# Fitting an antibody Fv to a fungal DRBM domain

The chemical problem at this site is a mixed surface. On the DRBM domain-containing protein from Fistulina hepatica ATCC 64428, helices, strands and loops bring aliphatic and aromatic side chains together with amides and charges of both signs. A binder has to cover the greasy parts without stranding polar groups that would otherwise be in water.

Target sequence: MNNQHIDGSVRLNNYLQAKNRLNALNYEQYMEGPRNAPTWTVRVKIDGVVLGSASGRQIHIARDLAANQALETLIQAWGY

Starting Fv: VH: QVQLVQSGGGVVQPGRSLKLSCLASGYTFGDYDMNWVKQRPGRGLEWIGRIDPKGSEIHYNQDFKDRFTISRDKSKNTLYLQMNSLRPEDTAVYYCARQTLLSFYDWGQGTLVTVSS VL: DIQMTQSPSTLSASVGDRVTITCKASENIGYNLSWYQQKPGKAPKLLIYGVRELKTGVPSRFSGSGSGTDFTLTISSLQPDDFATYYCGQIRNNLFTFGQGTKVEVK

The two are predicted to dock like this:
Amino acid sequence: MNNQHIDGSVRLNNYLQAKNRLNALNYEQYMEGPRNAPTWTVRVKIDGVVLGSASGRQIHIARDLAANQALETLIQAWGY
Amino acid sequence: QVQLVQSGGGVVQPGRSLKLSCLASGYTFGDYDMNWVKQRPGRGLEWIGRIDPKGSEIHYNQDFKDRFTISRDKSKNTLYLQMNSLRPEDTAVYYCARQTLLSFYDWGQGTLVTVSS
Amino acid sequence: DIQMTQSPSTLSASVGDRVTITCKASENIGYNLSWYQQKPGKAPKLLIYGVRELKTGVPSRFSGSGSGTDFTLTISSLQPDDFATYYCGQIRNNLFTFGQGTKVEVK
């Protein structure tokens, strides 16, 4: 059973690699709330600009969701 | 320090051709998209086109697609604009620009092209 | 295919004034907007990318805001060096489009 948002980080990496822009990619992440029920926020920055942001109970899901948002923004700008 | 040094402009008659050059230094030329931008006297900026780092993907403003060709030579760190069938409305300053992901981060000094009879 | 409309086309201002320039996109462009400054006889230079991110060396009196279709460049206290023409620019579907420019001139 695979969650489609799990592929977000891989898809973003592949897209940026194809555009020779992988070095522009940075992730910021932080946690809030109680340690036994944290909320993770992940921000995807490209050239210092936040292009994707997501929050959730599991950091890897939040990361993939943020990555998918950033990818959609880039595809809107640059195409496939 | 990034520098884009332009050359190749001048005065030409209508119907002739001209090739502009943009010599890049201070960064890895093959890592960035490069662009050409036109500015007619007293007018705004008009994007001409963009070429990817490998030279395999080129996108044009439709107004220029038939007459202008963008190319690059990585061995010479040089971007080119080939302009054919020049018209008086092509009289302008032409800029090259290095693109980061979202913007034209560095600009050349501009090259004046004058098309007159 | 995206149209970028700047307002106003010309703005007369004095040193110390708060200056606001707007840029409206014909379609949602998210955060794919930049601002450029150009002085007569000079190449444009980048001020702001990604709506609000200052290029290194740009004074903090410049700021950008907005998202989607409506964007603003603000100069909090106009300085003599700021009399220039300002352009917004955007990328969508591999195409760049500039606004028509806003000239900020001495009152």

All structures and outcomes here are computational: a prediction, not an assay, decides each verdict. Numbering runs sequentially along each chain. Antibody residues carry VH or VL, and unprefixed residues belong to the target. Each variant is compared with the parent sequence, the best design up to that point. The first parent sequence is the starting Fv, which has no reliably predicted binding mode.

## VH L102I + VL Y49F + VL R92M

This variant underperforms in silico. It shifts a side-chain branch in CDR-H3, removes a framework hydroxyl and replaces a CDR-L3 charge with a thioether. The Fv is not placed convincingly before or after, so contacts cannot explain the drop.

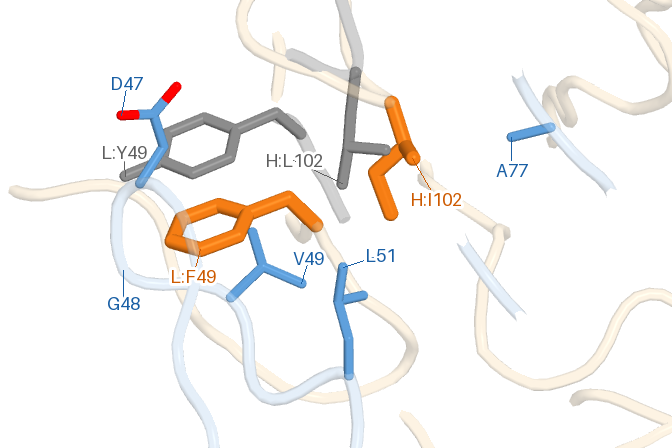
VH L102I and VL Y49F near target Asp47, Val49 and Leu51, with old side chains gray, new ones orange and target residues blue, as in every close-up. Only one of the repeated predictions is pictured each time, with dashes for its possible hydrogen bonds; only those that persist from model to model count as bonds in the text.

## VL G30N + VL N32F + VL N94G

These swaps also underperform the parent sequence in silico. CDR-L1 gains an amide at one position and trades one for a ring at another, while CDR-L3 loses a side chain. Docking remains uncertain, and no single swap can be blamed.

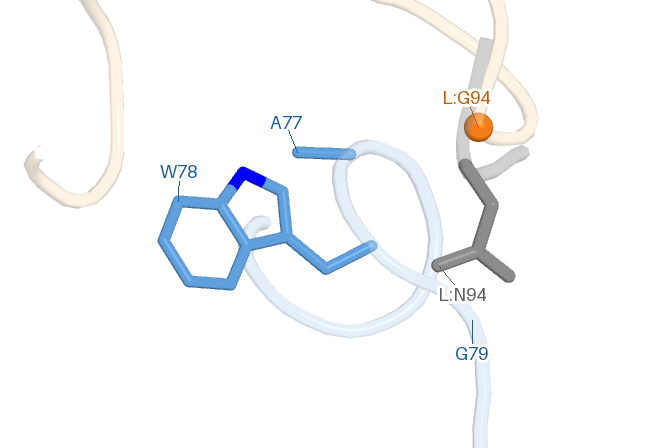
VL N94G beside target Ala77, Trp78 and Gly79.

## VH D33W + VL I91L + VL R92W

In silico, the combination underperforms. Indoles replace charges in CDR-H1 and CDR-L3, alongside a change of aliphatic shape, yet the extra hydrophobic surface yields no defined interface.

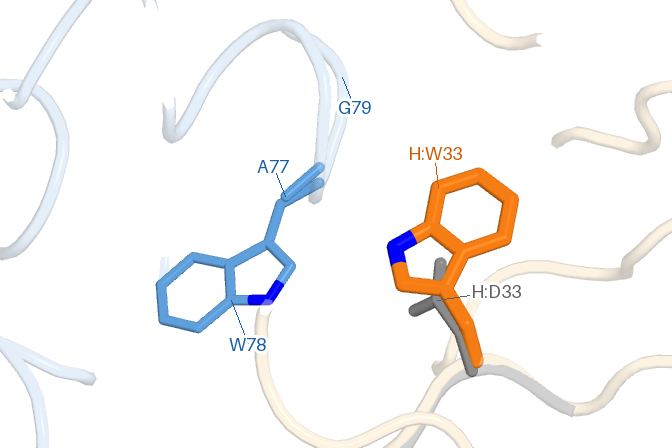
VH D33W with target Ala77, Trp78 and Gly79, the old binder superposed on the new pose.

## VL Y49F + VL I91L + VL R92L

The parent sequence outperforms this variant in silico. The framework hydroxyl goes and adjacent CDR-L3 positions become leucines, again with no dependable contacts to interpret.

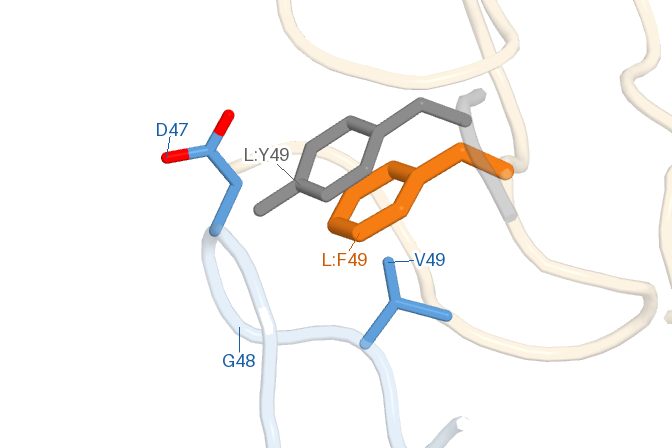
VL Y49F next to target Asp47, Gly48 and Val49.

## VH Y32E + VH D33I + VH T100Y

This set runs about level with the parent sequence in silico, although specific contacts now appear. In CDR-H1, VH Ile33 rests against Trp78 of the target, while VH Glu32 finds no lasting partner. In CDR-H3, VH Tyr100 lies against Asp47 and Trp78 and hydrogen-bonds to Asp47. A phenol suits such a mixed patch, but the contacts bring no net gain and the swaps are dropped.

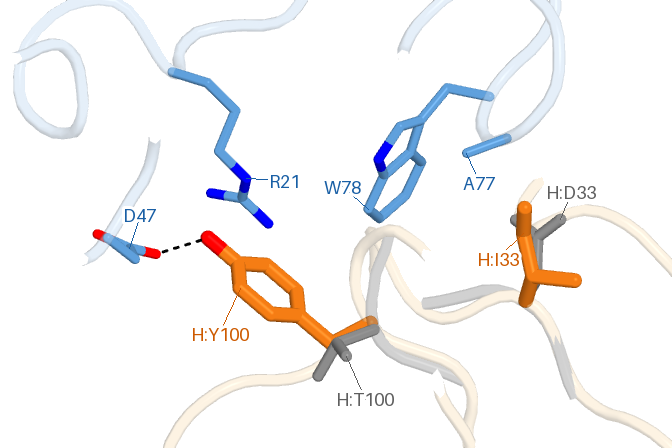
VH T100Y and VH D33I with target Arg21, Asp47 and Trp78, the old binder overlaid on the new pose.

## VH Y32F + VH K54E + VL N94G

Here the variant underperforms in silico. It strips a CDR-H1 hydroxyl, reverses a CDR-H2 charge and removes the CDR-L3 amide. With the placement unresolved, the cause is too.

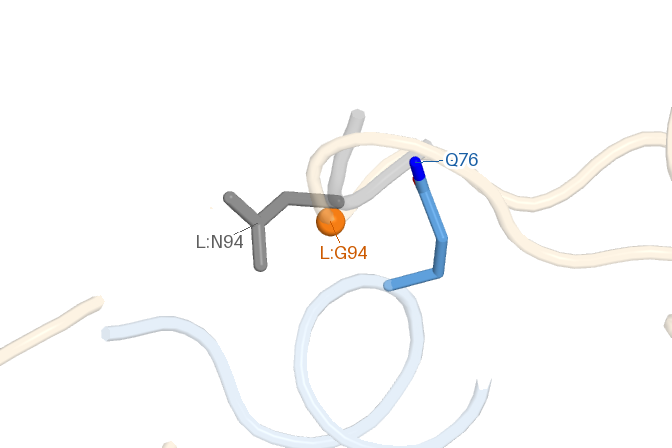
VL N94G and target Gln76, with the old binder superposed on the new pose.

## VH D31R + VL Y49F + VL G50N

The in silico result is essentially unchanged. A charge reversal in CDR-H1, the lost framework hydroxyl and a new amide in CDR-L2 leave the Fv unsettled, and the parent sequence stays.

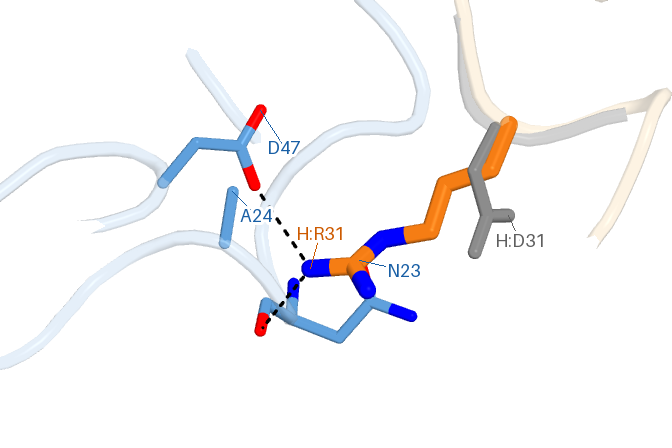
VH D31R near target Asn23, Ala24 and Asp47, the old binder overlaid on the new pose.

## VH E57A + VH L102F + VL N28A

This variant roughly ties with the parent sequence in silico and is not kept. Polar side chains in CDR-H2 and CDR-L1 shrink to methyls and CDR-H3 gains a ring, without producing a trustworthy pose.

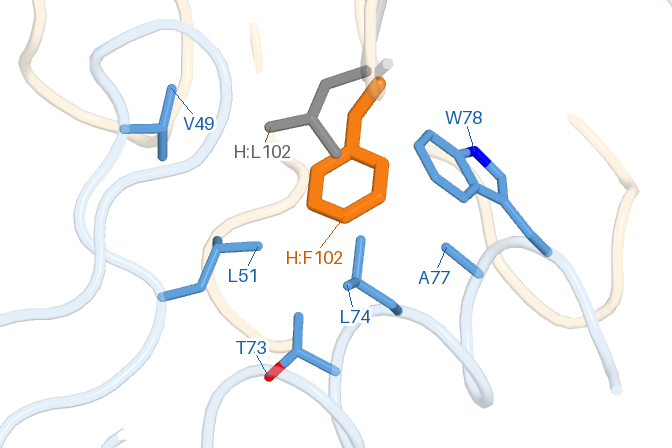
VH L102F with target Val49, Leu51, Leu74 and Trp78.

## VH P53S + VH Q99E + VL N28D

Together these underperform in silico. CDR-H2 loses a proline's restraint, and amides in CDR-H3 and CDR-L1 become carboxylates. No reliable interface shows which change matters.

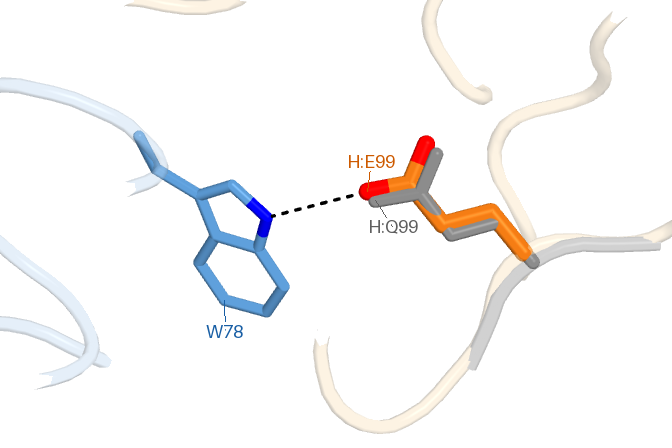
VH Q99E and target Trp78, with the old binder superposed on the new pose.

## VH Y32F + VL N32F + VL R92S

This variant outperforms in silico and becomes the parent sequence. Where there was no settled pose, VL Phe32 of CDR-L1 now lies against Thr73, Leu74 and Ala77 on the target's C-terminal helix. Their methyl groups offer a flat, nonpolar ring a natural resting place. VL Ser92 in CDR-L3 only grazes Gln76 and Ala77, and VH Phe32 in CDR-H1 brushes Arg21.

The light-chain ring is the most visible contributor, but it is not isolated, and both phenylalanines appeared earlier in losing variants. Shortening VL Arg92 may help the helix approach.

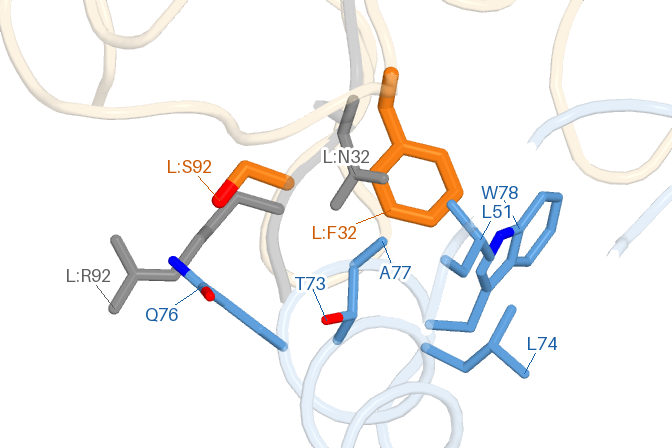
VL N32F and VL R92S with target Leu51, Thr73, Leu74, Gln76 and Ala77.

## VH Q99S + VL N94G + VL F96W

The new swaps outperform the parent sequence in silico and are carried forward. In CDR-L3, VL Phe96 had no persistent contact, whereas the larger VL Trp96 reaches Trp78. VL Gly94 gives up the asparagine's packing against Trp78 and its hydrogen bond to that residue's backbone, but keeps the main-chain bond with Ala77. VL Ile91 gains contact with Ala77. In CDR-H3, VH Gln99 touched Trp78, while VH Ser99 instead bonds to Arg21 through its backbone.

The surroundings of Trp78 thus trade amides for an aromatic partner, which plausibly suits an indole better, though the credit cannot be divided.

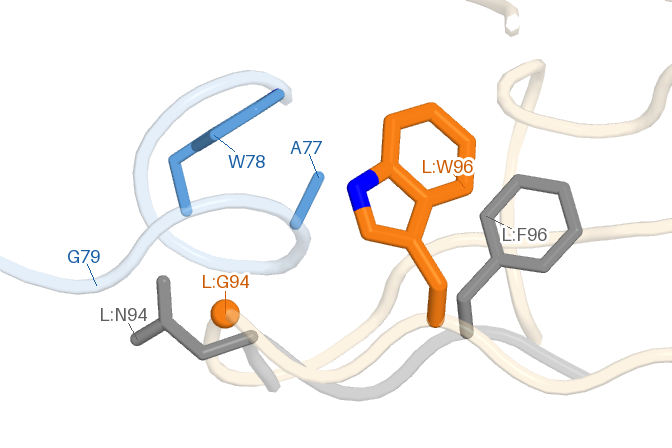
VL N94G and VL F96W beside target Ala77, Trp78 and Gly79.

## VL G30N

On its own, this swap outperforms in silico and joins the parent sequence. VL Gly30 in CDR-L1 only skimmed Gln76. VL Asn30 hydrogen-bonds to it and leans on Thr73, a short amide being a good match for this polar part of the helix. The gain comes despite losing the contact of VH Pro53 with Asn20 and the bond from VH Ser99 to Arg21. The same swap belonged to a losing variant before the pose settled, so context probably matters.

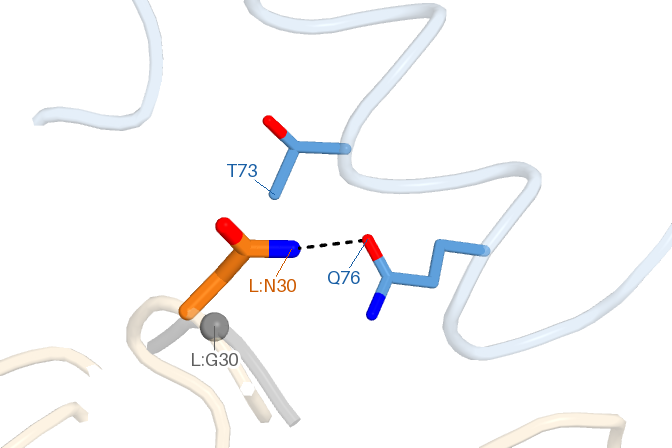
VL G30N with target Thr73 and Gln76.

## VL N30Y + VL I91L + VL G94Y

This variant underperforms by a wide margin in silico. VL Tyr30 covers Thr73 and Gln76 but loses the hydrogen bond to Gln76, and the backbone bond from VL Asn28 to Gln76 goes too. VL Leu91 touches Ala77 and Trp78 as the isoleucine did. VL Tyr94 keeps the main-chain bond with Ala77, adds one to the Trp78 backbone and lies against Trp78 and Gly79. The added packing does not rescue the variant, perhaps because Gln76 loses its polar partners or because the rings crowd the helix.

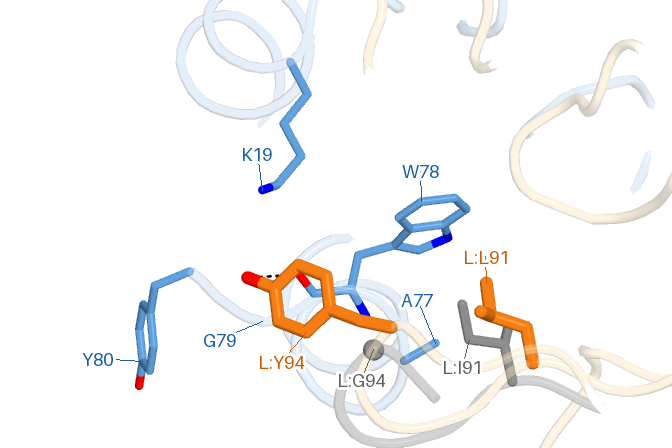
VL G94Y and VL I91L near target Ala77, Trp78, Gly79 and Tyr80.

## VL G94E

This single swap is enough to underperform heavily in silico. VL Glu94 loses the main-chain bond with Ala77 and only grazes Ala77, Trp78 and Gly79. The disturbance spreads: VL Asn28 loses its bond to Gln76, VL Phe32 leaves Leu74 and VL Ile91 leaves Ala77, while VL Tyr31 picks up Val49.

A helix C-terminus presents carbonyl oxygens, so a carboxylate is probably unwelcome here. Neutral asparagine and tyrosine both preserved the main-chain bond, which suggests that size alone does not break it.

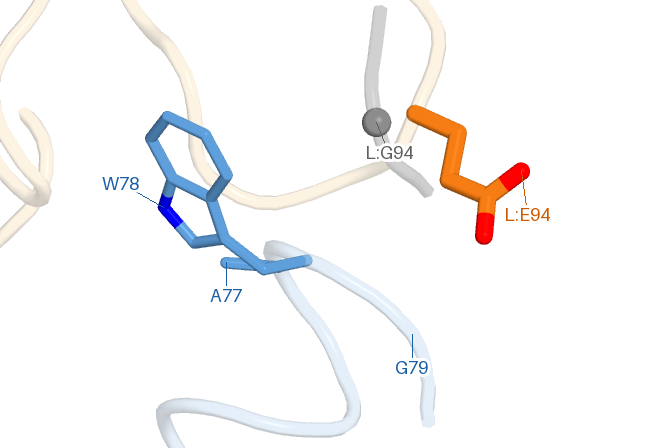
VL G94E beside target Ala77, Trp78 and Gly79.

## VL F32N + VL S92Y + VL G94F

In silico, these swaps underperform severely, and the Fv no longer docks with any certainty. The ring that covered Thr73, Leu74 and Ala77 reverts to an amide. Meanwhile, bulky aromatics replace the small CDR-L3 residues that sat by Gln76 and Ala77. Lost packing and crowding are both plausible causes, and this variant cannot separate them.

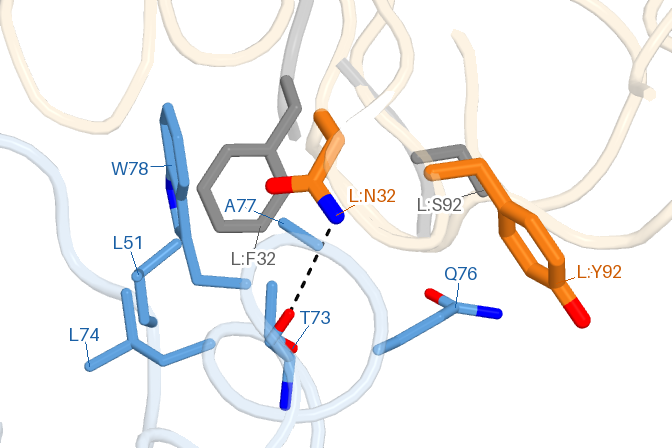
VL F32N and VL S92Y with target Thr73, Leu74, Gln76 and Ala77.

## VH R50P

The proline variant underperforms in silico. VH Arg50 in CDR-H2 lies against Trp78, where its long chain and flat guanidinium can complement the indole. VH Pro50 makes no sustained contact. Lost reach is the simplest reading, though proline may also strain the local backbone.

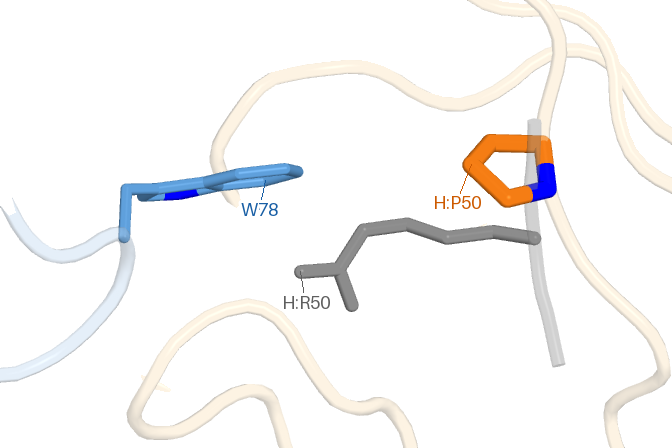
VH R50P and target Trp78.

## VH D33W

Tested alone, this swap underperforms sharply in silico. VH Asp33 in CDR-H1 touches Trp78; VH Trp33 touches it too and extends to Lys19 and Arg21, while VH Pro53 regains Asn20. However, VL Trp96 loses Trp78 and VL Ile91 loses Ala77. The new indole seems to displace better light-chain packing, and it also removes a negative charge near basic target residues. Isoleucine here was part of an earlier tie, so aspartate is not shown to be the only option.

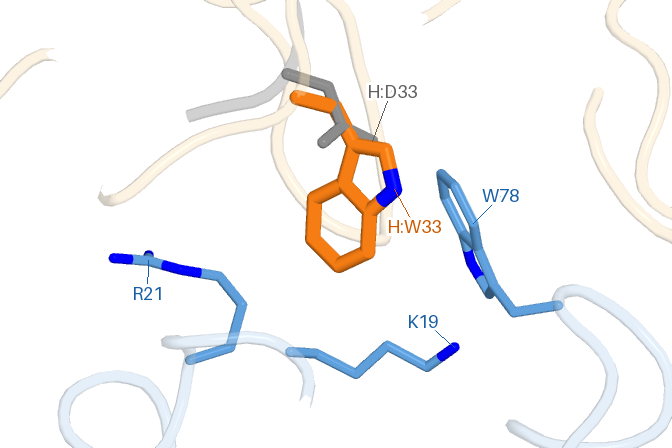
VH D33W with target Lys19, Arg21 and Trp78.

## VH G30T + VH F104L + VL Y31E

This combination outperforms the parent sequence in silico and is kept. The swapped positions themselves change little. VH Thr30 in CDR-H1 retains the glycine's backbone bond to Asn20, VH Leu104 in CDR-H3 has no steady hold on the target, just like the phenylalanine, and VL Glu31 in CDR-L1 touches Leu51 as the tyrosine did.

The gains are elsewhere: VH Leu102 meets Ile46, and VL Phe32 extends to Leu51. The loops may settle closer to the hydrophobic strands, but no one swap can claim that effect.

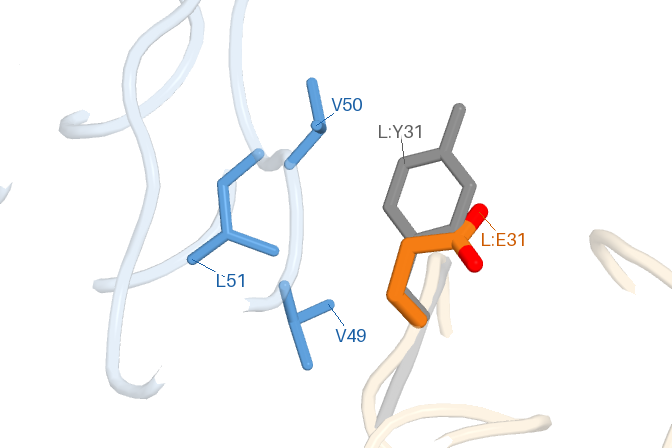
VL Y31E beside target Val49, Val50 and Leu51.

## The resulting Fv

That last variant is the best overall. It far outperforms the starting Fv in silico and has a confidently predicted interface. It carries G30T + Y32F + Q99S + F104L in VH and G30N + Y31E + N32F + R92S + N94G + F96W in VL.

Final Fv: VH: QVQLVQSGGGVVQPGRSLKLSCLASGYTFTDFDMNWVKQRPGRGLEWIGRIDPKGSEIHYNQDFKDRFTISRDKSKNTLYLQMNSLRPEDTAVYYCARSTLLSLYDWGQGTLVTVSS VL: DIQMTQSPSTLSASVGDRVTITCKASENINEFLSWYQQKPGKAPKLLIYGVRELKTGVPSRFSGSGSGTDFTLTISSLQPDDFATYYCGQISNGLWTFGQGTKVEVK

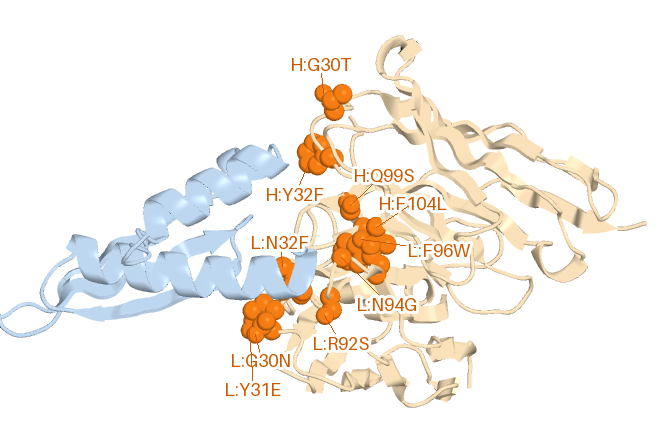
The whole final complex, with the target pale blue, the binder pale orange and side chains that differ from the start as orange spheres.

## What this target wants

The predictions favor enclosing Trp78 from both chains, with aromatic VL Trp96, aliphatic VL Ile91 and VH Leu101, and VH Asp33 and VH Arg50 alongside. On the same helix they favor a ring at VL position 32, spanning Thr73, Leu74 and Ala77 and reaching Leu51. A short amide at VL position 30 serves Gln76. The backbones of VL Asn28, VL Asn93 and VL Gly94 bond to the Gln76–Ala77 stretch, and the best designs keep VL positions 92 and 94 small.

The strands take mostly nonpolar contact, with VH Leu101 at Ile46, VH Leu102 at Ile46 and Val49, and VL Tyr49 at Val49, also bonding to the Asp47 backbone. At the edge, Asn20 takes hydrogen bonds from VH Lys54 and the VH Thr30 backbone, while VH Phe32 lies against Arg21. Many of these roles rest on the modelled structure alone.

The clearest things to avoid are glutamate at VL position 94, tryptophan at VH position 33 and proline at VH position 50. Combinations that add large rings at VL positions 30, 92 or 94 also fare badly. Extra bulk is predicted to pay only where it preserves the packing around Trp78 and the hydrogen bonds at the end of the helix.